A tyrosine on a β-strand, offering both an aromatic face and a hydroxyl group, marks this site on a Clostridium acyl-acyl carrier protein thioesterase. The binder is a 65-residue miniprotein. All structures and effects are computed rather than measured, each effect by comparing predicted interfaces.

Target: MSGIITEKQYEIHYYEAHLKQQATITNIIDFFTDVSTFQSEELGVGINYMMENNMAWILYKWDINVERYPRYREKILAVTEPYSIKKFYAYRKFYILDENRNIIASAKSTWLLIDTKKRRPLRISKEMVKAFGLENKEETLEIENVHKLPEENTEINFKVRYSDIDTNGHVNNEKYVAWMIESIPRDIILNYTLKNTKITYKKETMYGESIKVITGKIKEDEDKVKFVHNILRENGELLTEGETLWEKNK

Starting binder: MSLFNFGIDEPSDIEMLVILARVLDGGNDEAYKYFIENLDEFKDKLIALTDEEIESIKERVRKLR

This is the structural model for those sequences.
């Protein structure tokens, strides 16, 4: 039912092992981004192909579930699975597998193809559909919308740094998640595990700009807490919406 | 001001189709910006519209210039 599946092996490096000697959600996103880029290159529809044809992918939504975060020096497989294409939209699944091929993380993603020269949505060609092995696969892959920001919330501020910028001059998509994580109360960061992350990307931001992260708690029970995040430009424009579900450590 | 602001926070269904038609026709920076910033609102419409419907809407929008 899926298109061409690609796997790539990674070992968790020292610089990916944070306070708990574990990878973080941003490392998970980086593995997903890398394996999907790797696949597109191998299929002949990679970076140069896109540039030569005045095309770009806009990452629109993530829904990421993590059973556990891999540890320093653990070997994992990142898996990318083109799921379907419908007109202008591509849907893609991802997995992280441990050494025994158990799923320790999974994700759904939604992408929009644009014509960068004419600045409009571009219908995904039969050539690209065939390259990914998605002929006659048009089922959509639903990702729930992020809940509305609650009235009781907190605010933190960041300035976009040079190190936040990707090769295209845009803020790396995983940086928005990193900013959301910084807004989480310290006791949650230390005593809970991030189990689910939903993100909707609306606008890009540039080096040197200031942004705000507004975060509010929308649900809490004995073992779990859920936050909603809005990332705003200094002038109040909404850049990104996020929703994070945290589960208490044992 | 928004091109489609009639004292309401959100454009009507017809106004949304006009925005979409202008985006699909190309060269309208205001419509493109609104589209990119509101992808949720356009997703179902982009999927549902046939090529014939899109061309019809584009033609009607061009005549309103």
């Amino acid at each position: 039912m899926s298109g061409i599946i690609t796997e790539k092996q990674y070992e968790i490096h020292y610089y990916e092992a944070h306070l708990k000697q574990q990878a973080t959600i941003t490392n998970i996103i980086d593995f997903f981004t890398d394996v999907s880029t790797f696949q597109s290159e191998e299929l002949g529809v990679g970076i140069n192909y896109m540039m030569e044809n005045n095309m770009a992918w806009i990452l629109y939504k993530w829904d990421i579930n993590v059973e556990r975060y891999p540890r320093y020096r653990e070997k994992i497989l990142a898996v990318t699975e083109p799921y379907s294409i419908k007109k202008f939209y591509a849907y893609r699944k991802f997995y992280i597998l441990d050494e025994n091929r158990n799923i320790i993380a999974s994700a759904k993603s939604t992408w929009l193809l644009i014509d960068t020269k004419k600045r409009r949505p571009l219908r995904i060609s039969k050539e690209m559909v065939k390259a990914f092995g998605l002929e006659n696969k048009e089922e959509t892959l639903e990702i729930e919308n992020v809940h509305k920001l609650p009235e009781e919330n907190t605010e933190i501020n960041f300035k976009v740094r040079y190190s936040d910028i990707d090769t295209n001059g845009h803020v790396n998509n995983e940086k928005y998640v990193a900013w959301m994580i910084e807004s989480i109360p310290r006791d949650i960061i230390l005593n809970y595990t991030l189990k689910n992350t939903k993100i909707t990307y609306k606008k890009e931001t540039m080096y040197g700009e200031s942004i705000k992260v507004i975060t509010g708690k929308i649900k809490e029970d004995e073992d779990k807490v859920k936050f909603v995040h809005n990332i705003l430009r200094e002038n109040g424009e909404l850049l990104t919406e996020g929703e994070t579900l945290w589960e208490k450590n044992k | 001001m928004s091109l489609f602001n009639f004292g309401i926070d959100e454009p009507s269904d017809i106004e949304m189709l006009v925005i979409l038609a202008r985006v699909l026709d190309g060269g309208n920076d205001e419509a493109y910006k609104y589209f990119i910033e509101n992808l949720d609102e356009f997703k179902d419409k982009l999927i549902a519209l046939t090529d014939e419907e899109i061309e019809s809407i584009k033609e009607r929008v061009r005549k309103l210039r």

## Trial 1

Does p.Val23Ile/p.Lys43Leu give better predicted affinity than the start, which is the first working design? The start has no reliable placement on the target, so neither old residue has known partners.

No, predicted affinity is poorer. The added hydrophobic bulk brings no settled pose, and no contacts explain the drop.

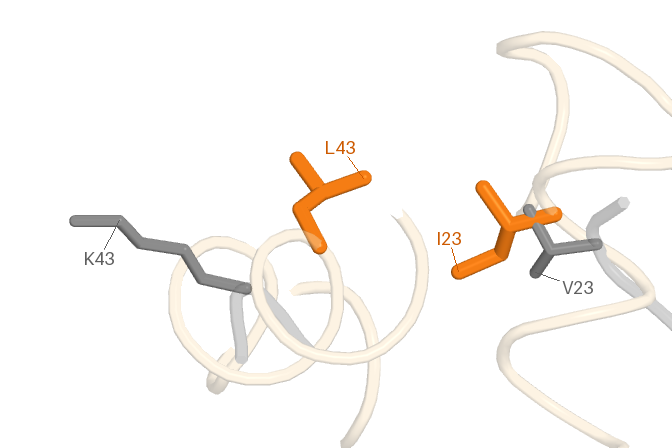
p.Lys43Leu/p.Val23Ile in overlay, with no target residue near enough to draw; close-ups show old side chains gray, new ones orange and target residues blue. These views use one predicted model apiece and draw its polar contacts as dashes; the text goes by what most predictions agree on, which may be fewer bonds.

## Trial 2

Is the p.Leu24Trp/p.Phe35Tyr/p.Leu39Phe variant predicted to bind worse? These positions, on binder helices 1 and 2, have no assignable contacts.

Yes, it is predicted to bind worse. With these larger aromatic side chains, placement remains uncertain.

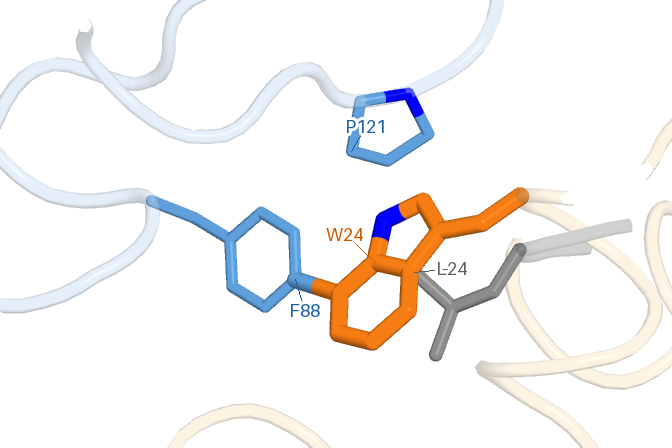
p.Leu24Trp with target Phe88 and Pro121.

## Trial 3

Is p.Leu24Val/p.Asp29Asn/p.Leu49Glu expected to make a better or a worse binder? It shortens one helix side chain, neutralises another and charges a loop position, all without known partners.

A worse binder, by prediction, and still without a dependable pose.

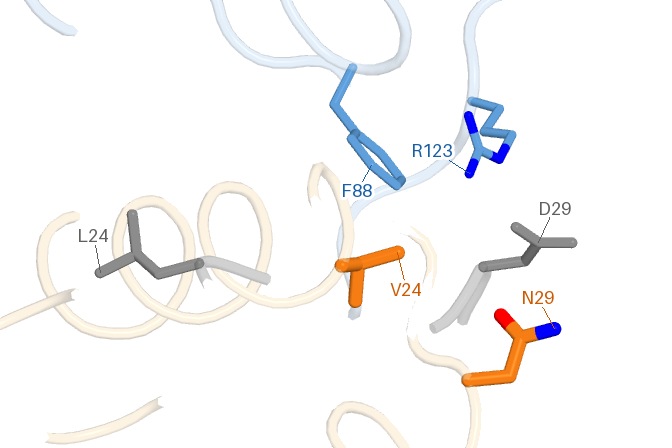
p.Leu24Val/p.Asp29Asn in overlay, with target Phe88 and Arg123.

## Trial 4

How does p.Leu24Ala/p.Leu49Val alter modelled recognition of the target? It trims two leucines whose contacts are unknown.

Modelled recognition worsens. The binder's position is unresolved, leaving the cause open.

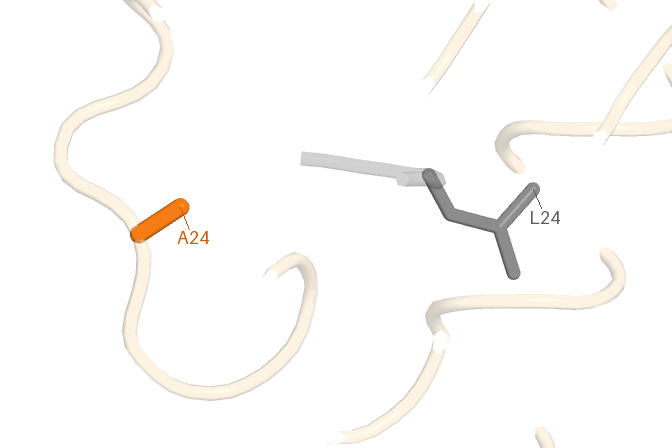
p.Leu24Ala in overlay, with no target residue near enough to draw.

## Trial 5

How does p.Asp29Lys/p.Leu39Phe/p.Ile47Glu change predicted binding? All three positions lie on binder helix 2, with no established partners.

It erodes predicted binding. Reversing one charge and adding another, along with a ring, yields no trustworthy interface.

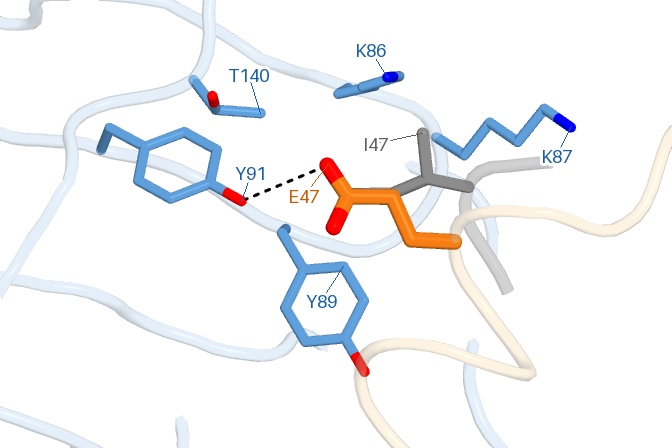
p.Ile47Glu with target Lys86, Lys87, Tyr89, Tyr91 and Thr140.

## Trial 6

Does p.Leu24Glu/p.Glu37Arg/p.Lys43Ser give better computed affinity? The old residues, on helices 1 and 2, have no defined contacts.

No, computed affinity is poorer, with no firm pose to interpret. The start remains the working design.

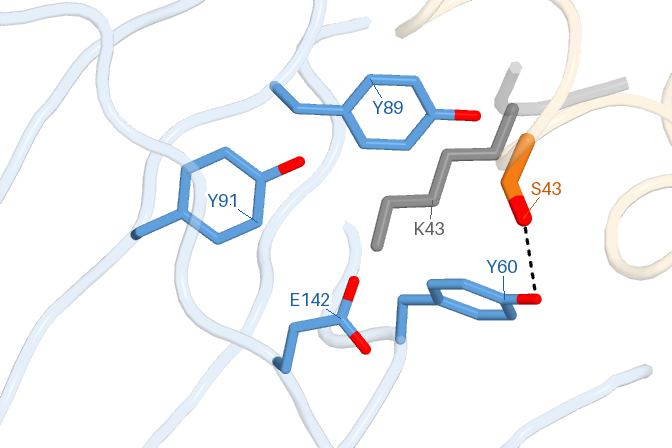
p.Lys43Ser with target Tyr60, Tyr89, Tyr91 and Glu142.

## Trial 7

Is the p.Leu39Gln/p.Lys43Tyr/p.Ile47Leu variant predicted to bind worse? The old residues line one face of helix 2, with no established partners.

No, it is predicted to bind far better, and becomes the working design. A clear pose appears. Binder Gln39 rests against target Tyr60 and hydrogen-bonds to Tyr89. Binder Tyr43 nestles among target Tyr60, Tyr89 and Tyr91, hydrogen-bonding to the last, while binder Leu47 meets target Lys86 and Tyr89. A tyrosine cluster probably suits side chains that combine packing with hydrogen bonding, though no mutation can take sole credit.

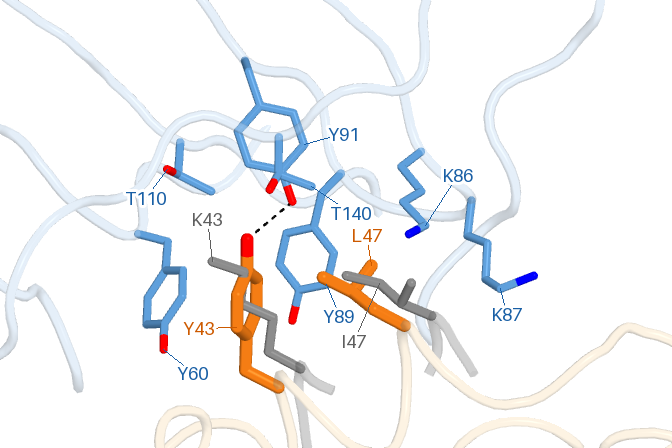
p.Lys43Tyr/p.Ile47Leu with target Tyr60, Lys86, Lys87, Tyr89 and Tyr91.

## Trial 8

Is p.Phe35Gly/p.Glu37Leu/p.Asp40Pro expected to make a better or a worse binder? Binder Phe35 lies against target Leu112 and Pro121, and binder Glu37 pairs with target Lys203. Binder Asp40 hydrogen-bonds to target Tyr60 and forms salt bridges with Lys61 and Lys202.

A far worse binder, by prediction, with no reliable pose. Besides removing those side chains, the mutations put glycine and proline into helix 2, which may destabilise it.

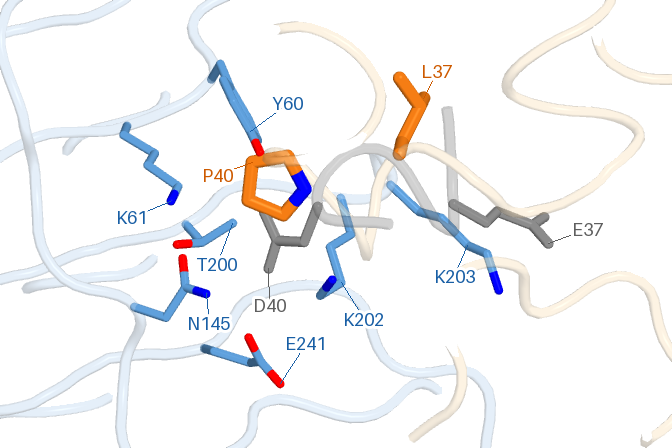
p.Asp40Pro/p.Glu37Leu in overlay, with target Tyr60, Lys61, Lys202 and Lys203.

## Trial 9

How does p.Lys33Asn/p.Glu37Ser alter modelled recognition? Binder Lys33 forms a salt bridge with target Glu237. Binder Glu37 forms one with target Lys203 but also lies near the like-charged Glu237.

Modelled recognition improves, and both mutations are carried forward. Binder Asn33 hydrogen-bonds to target Arg119, while binder Ser37 only grazes target Lys202 and Lys203. Where the target mixes charges, neutral polar residues may relieve enough repulsion to outweigh the lost salt bridges.

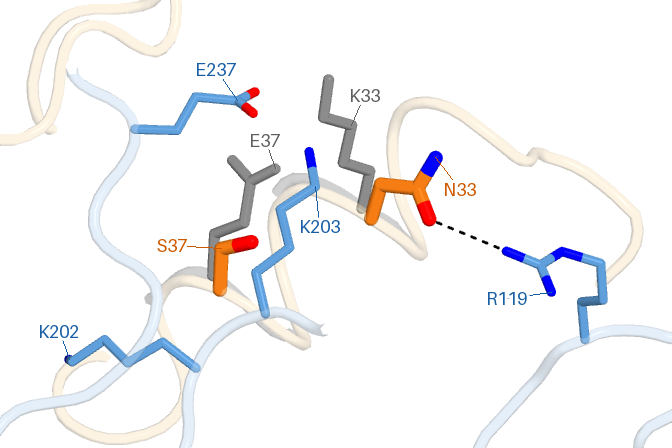
p.Glu37Ser/p.Lys33Asn with target Arg119, Lys202, Lys203 and Glu237.

## Trial 10

How does p.Leu3Asp/p.Asn5Asp/p.Gln39Met change predicted binding? Binder Leu3 and Asn5, in a loop, make no lasting target contact. Binder Gln39 touches target Tyr60 and hydrogen-bonds to Tyr89.

It erodes predicted binding. Met39 keeps target Tyr60 and reaches Leu112 but loses the hydrogen bond. That loss may matter, although the two new negative charges could also contribute.

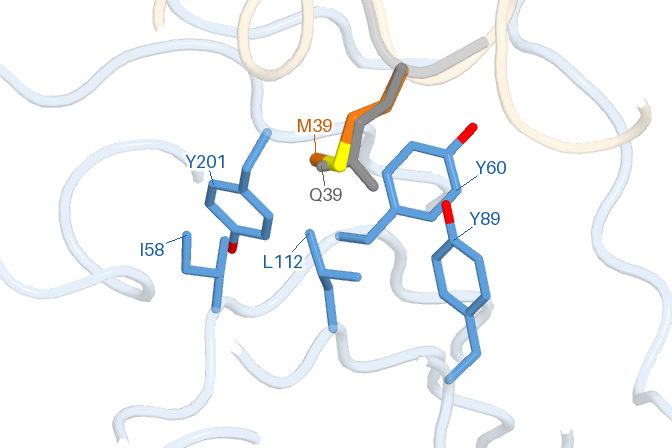
p.Gln39Met with target Ile58, Tyr60, Tyr89 and Leu112.

## Trial 11

Does p.Leu3Val/p.Val23Phe/p.Leu46Glu give better predicted affinity? Binder Leu3 has no regular partner, Val23 touches target Pro121, and Leu46 lies against target Phe88 and Tyr89.

No, predicted affinity is far poorer, and the pose becomes uncertain. Phe23 may be too bulky, and Glu46 probably suits the aromatic surface badly.

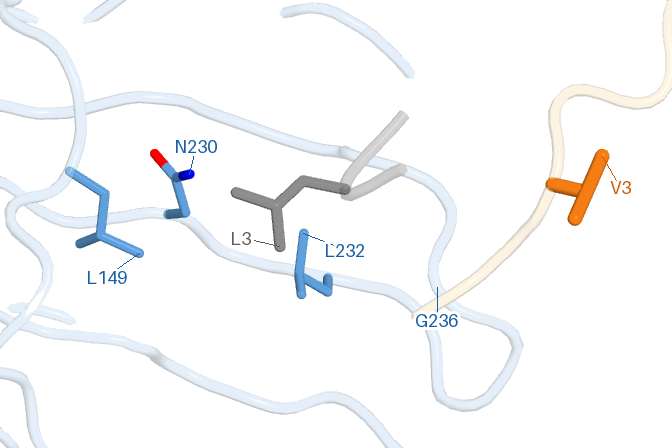
p.Leu3Val in overlay, with target Leu149, Asn230, Leu232 and Gly236.

## Trial 12

Is the p.Leu24His/p.Tyr32His/p.Asp40Asn variant predicted to bind worse? Binder Leu24 covers target Phe88 and Pro121, and binder Tyr32 contacts target Ile114, Arg119 and Arg120. Binder Asp40 engages target Tyr60, Lys61 and Lys202.

Yes, far worse in the prediction. His24 shifts to target Lys118 and Arg120, and His32 loses Arg120. Asn40 keeps the hydrogen bonds to Tyr60 but neither salt bridge. Binder Val23 also leaves target Pro121. Lost hydrophobic cover and charge pairing probably outweigh new contacts elsewhere with target Lys202 and Tyr89.

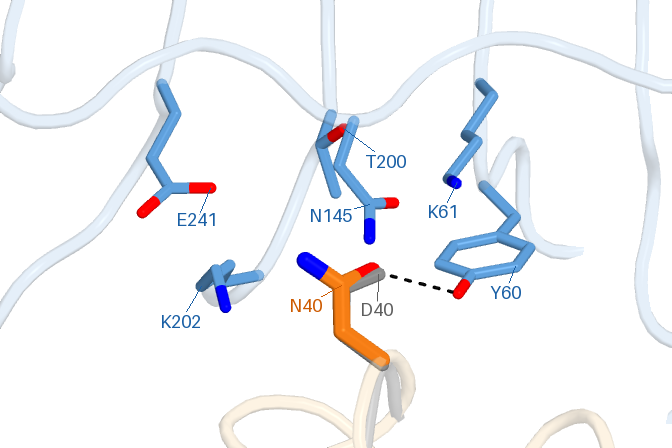
p.Asp40Asn with target Tyr60, Lys61, Lys202 and Glu241.

## Trial 13

Is p.Leu24Val/p.Phe35Tyr expected to make a better or a worse binder? Both old residues touch target Pro121, with Leu24 also reaching Phe88 and Phe35 reaching Leu112.

A far worse binder, by prediction, with no dependable placement. The mutations look conservative, but valine has less reach and tyrosine brings a hydroxyl to a nonpolar patch. Either could spoil a close fit.

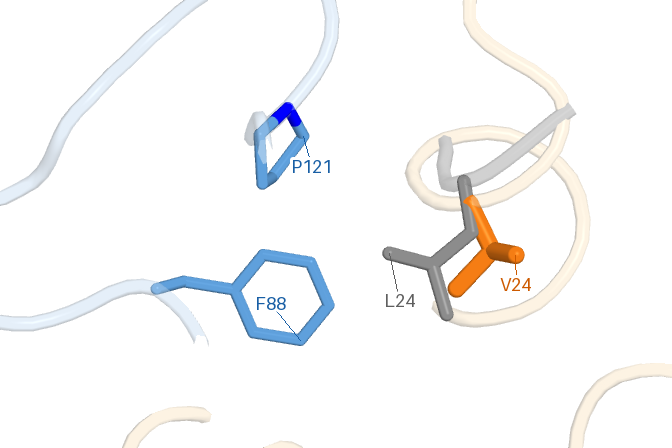
p.Leu24Val in overlay, with target Phe88 and Pro121.

## Trial 14

How does p.Leu24His/p.Leu46Arg/p.Leu47Val alter modelled recognition? Together, these binder leucines cover target Lys86, Phe88, Tyr89 and Pro121.

Modelled recognition worsens sharply, and no clear pose survives. Polar or shorter replacements probably cover this surface poorly, and Arg46 adds positive charge to an already basic region.

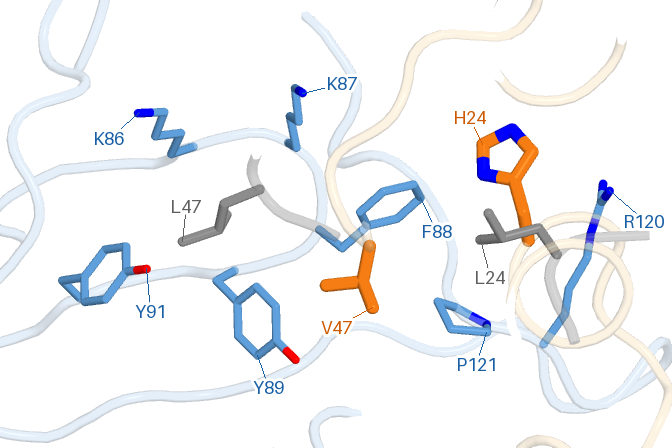
p.Leu47Val/p.Leu24His in overlay, with target Lys86, Phe88, Tyr89 and Pro121.

## Trial 15

How does p.Gly26Glu/p.Thr50Ile change predicted binding? Both positions are in binder loops, where Gly26 brushes target Lys118 and Arg120, and Thr50 brushes target Lys87.

It severely erodes predicted binding and unsettles the pose. Such light contacts do not explain this. Glycine may permit a needed turn, or threonine may cap helix 3.

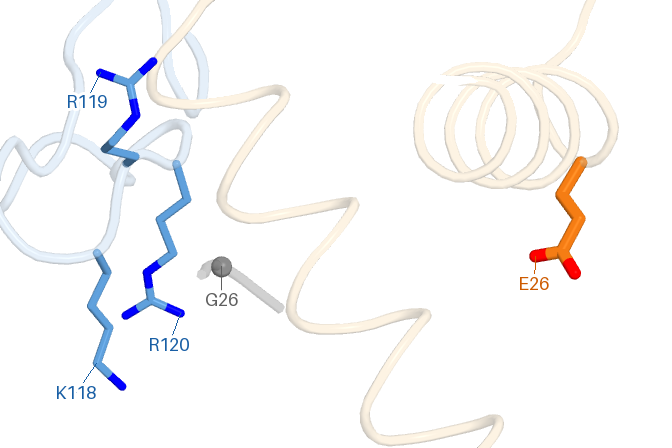
p.Gly26Glu in overlay, with target Lys118, Arg119 and Arg120.

## Trial 16

Does p.Tyr32Phe/p.Ile36Met/p.Val61Gly give better predicted affinity? Binder Tyr32 contacts target Ile114, Arg119 and Arg120, and binder Ile36 only skims target Leu112 and Lys202. Binder Val61, on helix 3, has no lasting partner.

Yes, predicted affinity is better, and this becomes the working design. Phe32 keeps the old contacts and adds target Pro121, Met36 settles against target Leu112, and Gly61 makes no steady contact. A ring without a hydroxyl and a longer, flexible side chain plausibly fit this nonpolar patch better, though their effects are not separated.

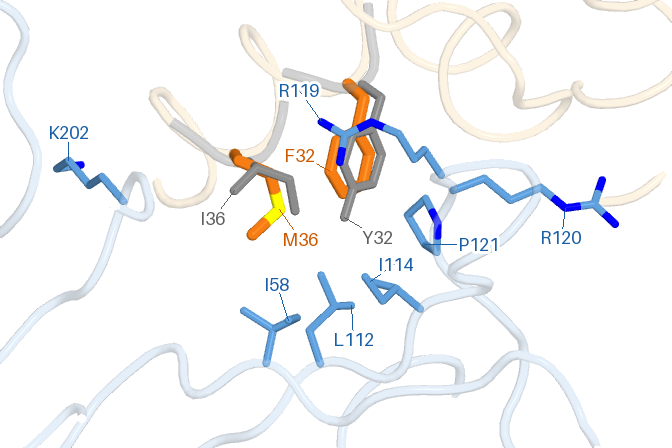
p.Tyr32Phe/p.Ile36Met with target Leu112, Ile114, Arg119, Arg120 and Pro121.

## Trial 17

Is the p.Asp25Ile/p.Ser37Tyr/p.Tyr43Phe variant predicted to bind worse? Binder Asp25 and Ser37 make backbone hydrogen bonds with target Arg120 and Lys202, respectively. Binder Tyr43 sits in the tyrosine cluster, hydrogen-bonded to target Tyr91.

Yes, it is predicted to bind far worse. Ile25 scarcely reaches Arg120, Tyr37 leans on target Lys203 instead, and Phe43 keeps Tyr60 and Tyr89 but loses Tyr91. Binder Leu24 also slips off target Pro121. The lost hydrogen bonds are a likely cause, with none singled out.

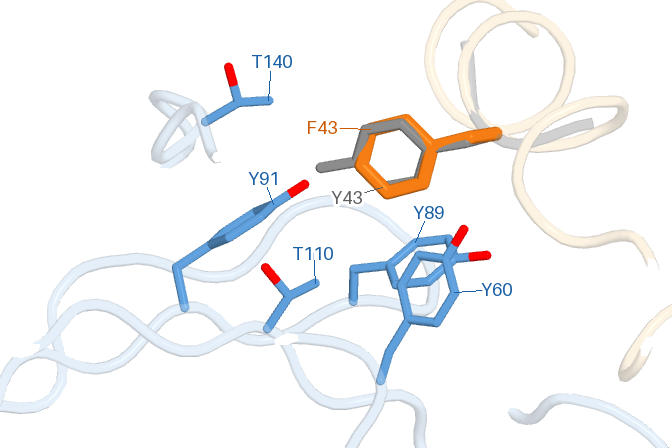
p.Tyr43Phe with target Tyr60, Tyr89 and Tyr91.

## What the target wants

The best design comes from trial 16 and carries the mutations of trials 7, 9 and 16. It is predicted to bind far better than the start, with a well-defined interface.

Final binder: MSLFNFGIDEPSDIEMLVILARVLDGGNDEAFNYFMSNQDEFYDKLLALTDEEIESIKERGRKLR

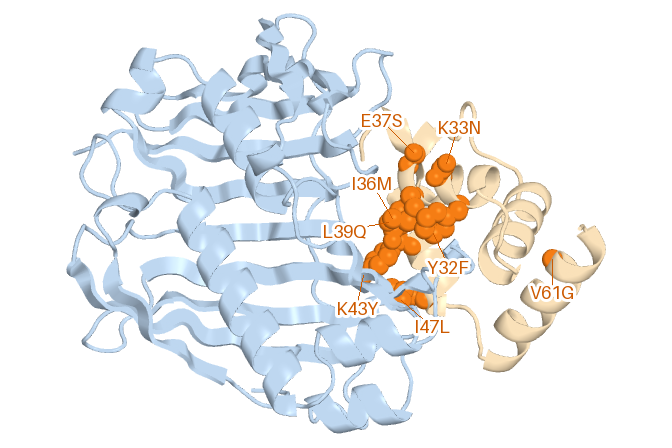
The final complex, with the target pale blue, the binder pale orange and side chains that differ from the start as orange spheres.

The predictions favor binder Gln39 and Tyr43, which both pack and hydrogen-bond, against target Tyr60, Tyr89 and Tyr91. Beside them, they favor an acidic Asp40 facing target Lys61 and Lys202.

They also favor closely fitting hydrophobic side chains: binder Val23, Leu24, Phe32, Phe35, Met36 and Leu46 over target Phe88, Leu112, Ile114 and Pro121, with Leu47 against target Lys86. At the edge, small neutral polar residues suit binder positions 33 and 37, while binder Asp29 and Asp51 pair with target Arg119, Lys87 and Arg123.

The predictions disfavor variants that put polar or shorter residues on the hydrophobic patch, remove hydrogen bonds to the tyrosines, insert helix breakers into helix 2, or replace binder Gly26 and Thr50. Since every trial combines mutations, each single-position preference remains an inference.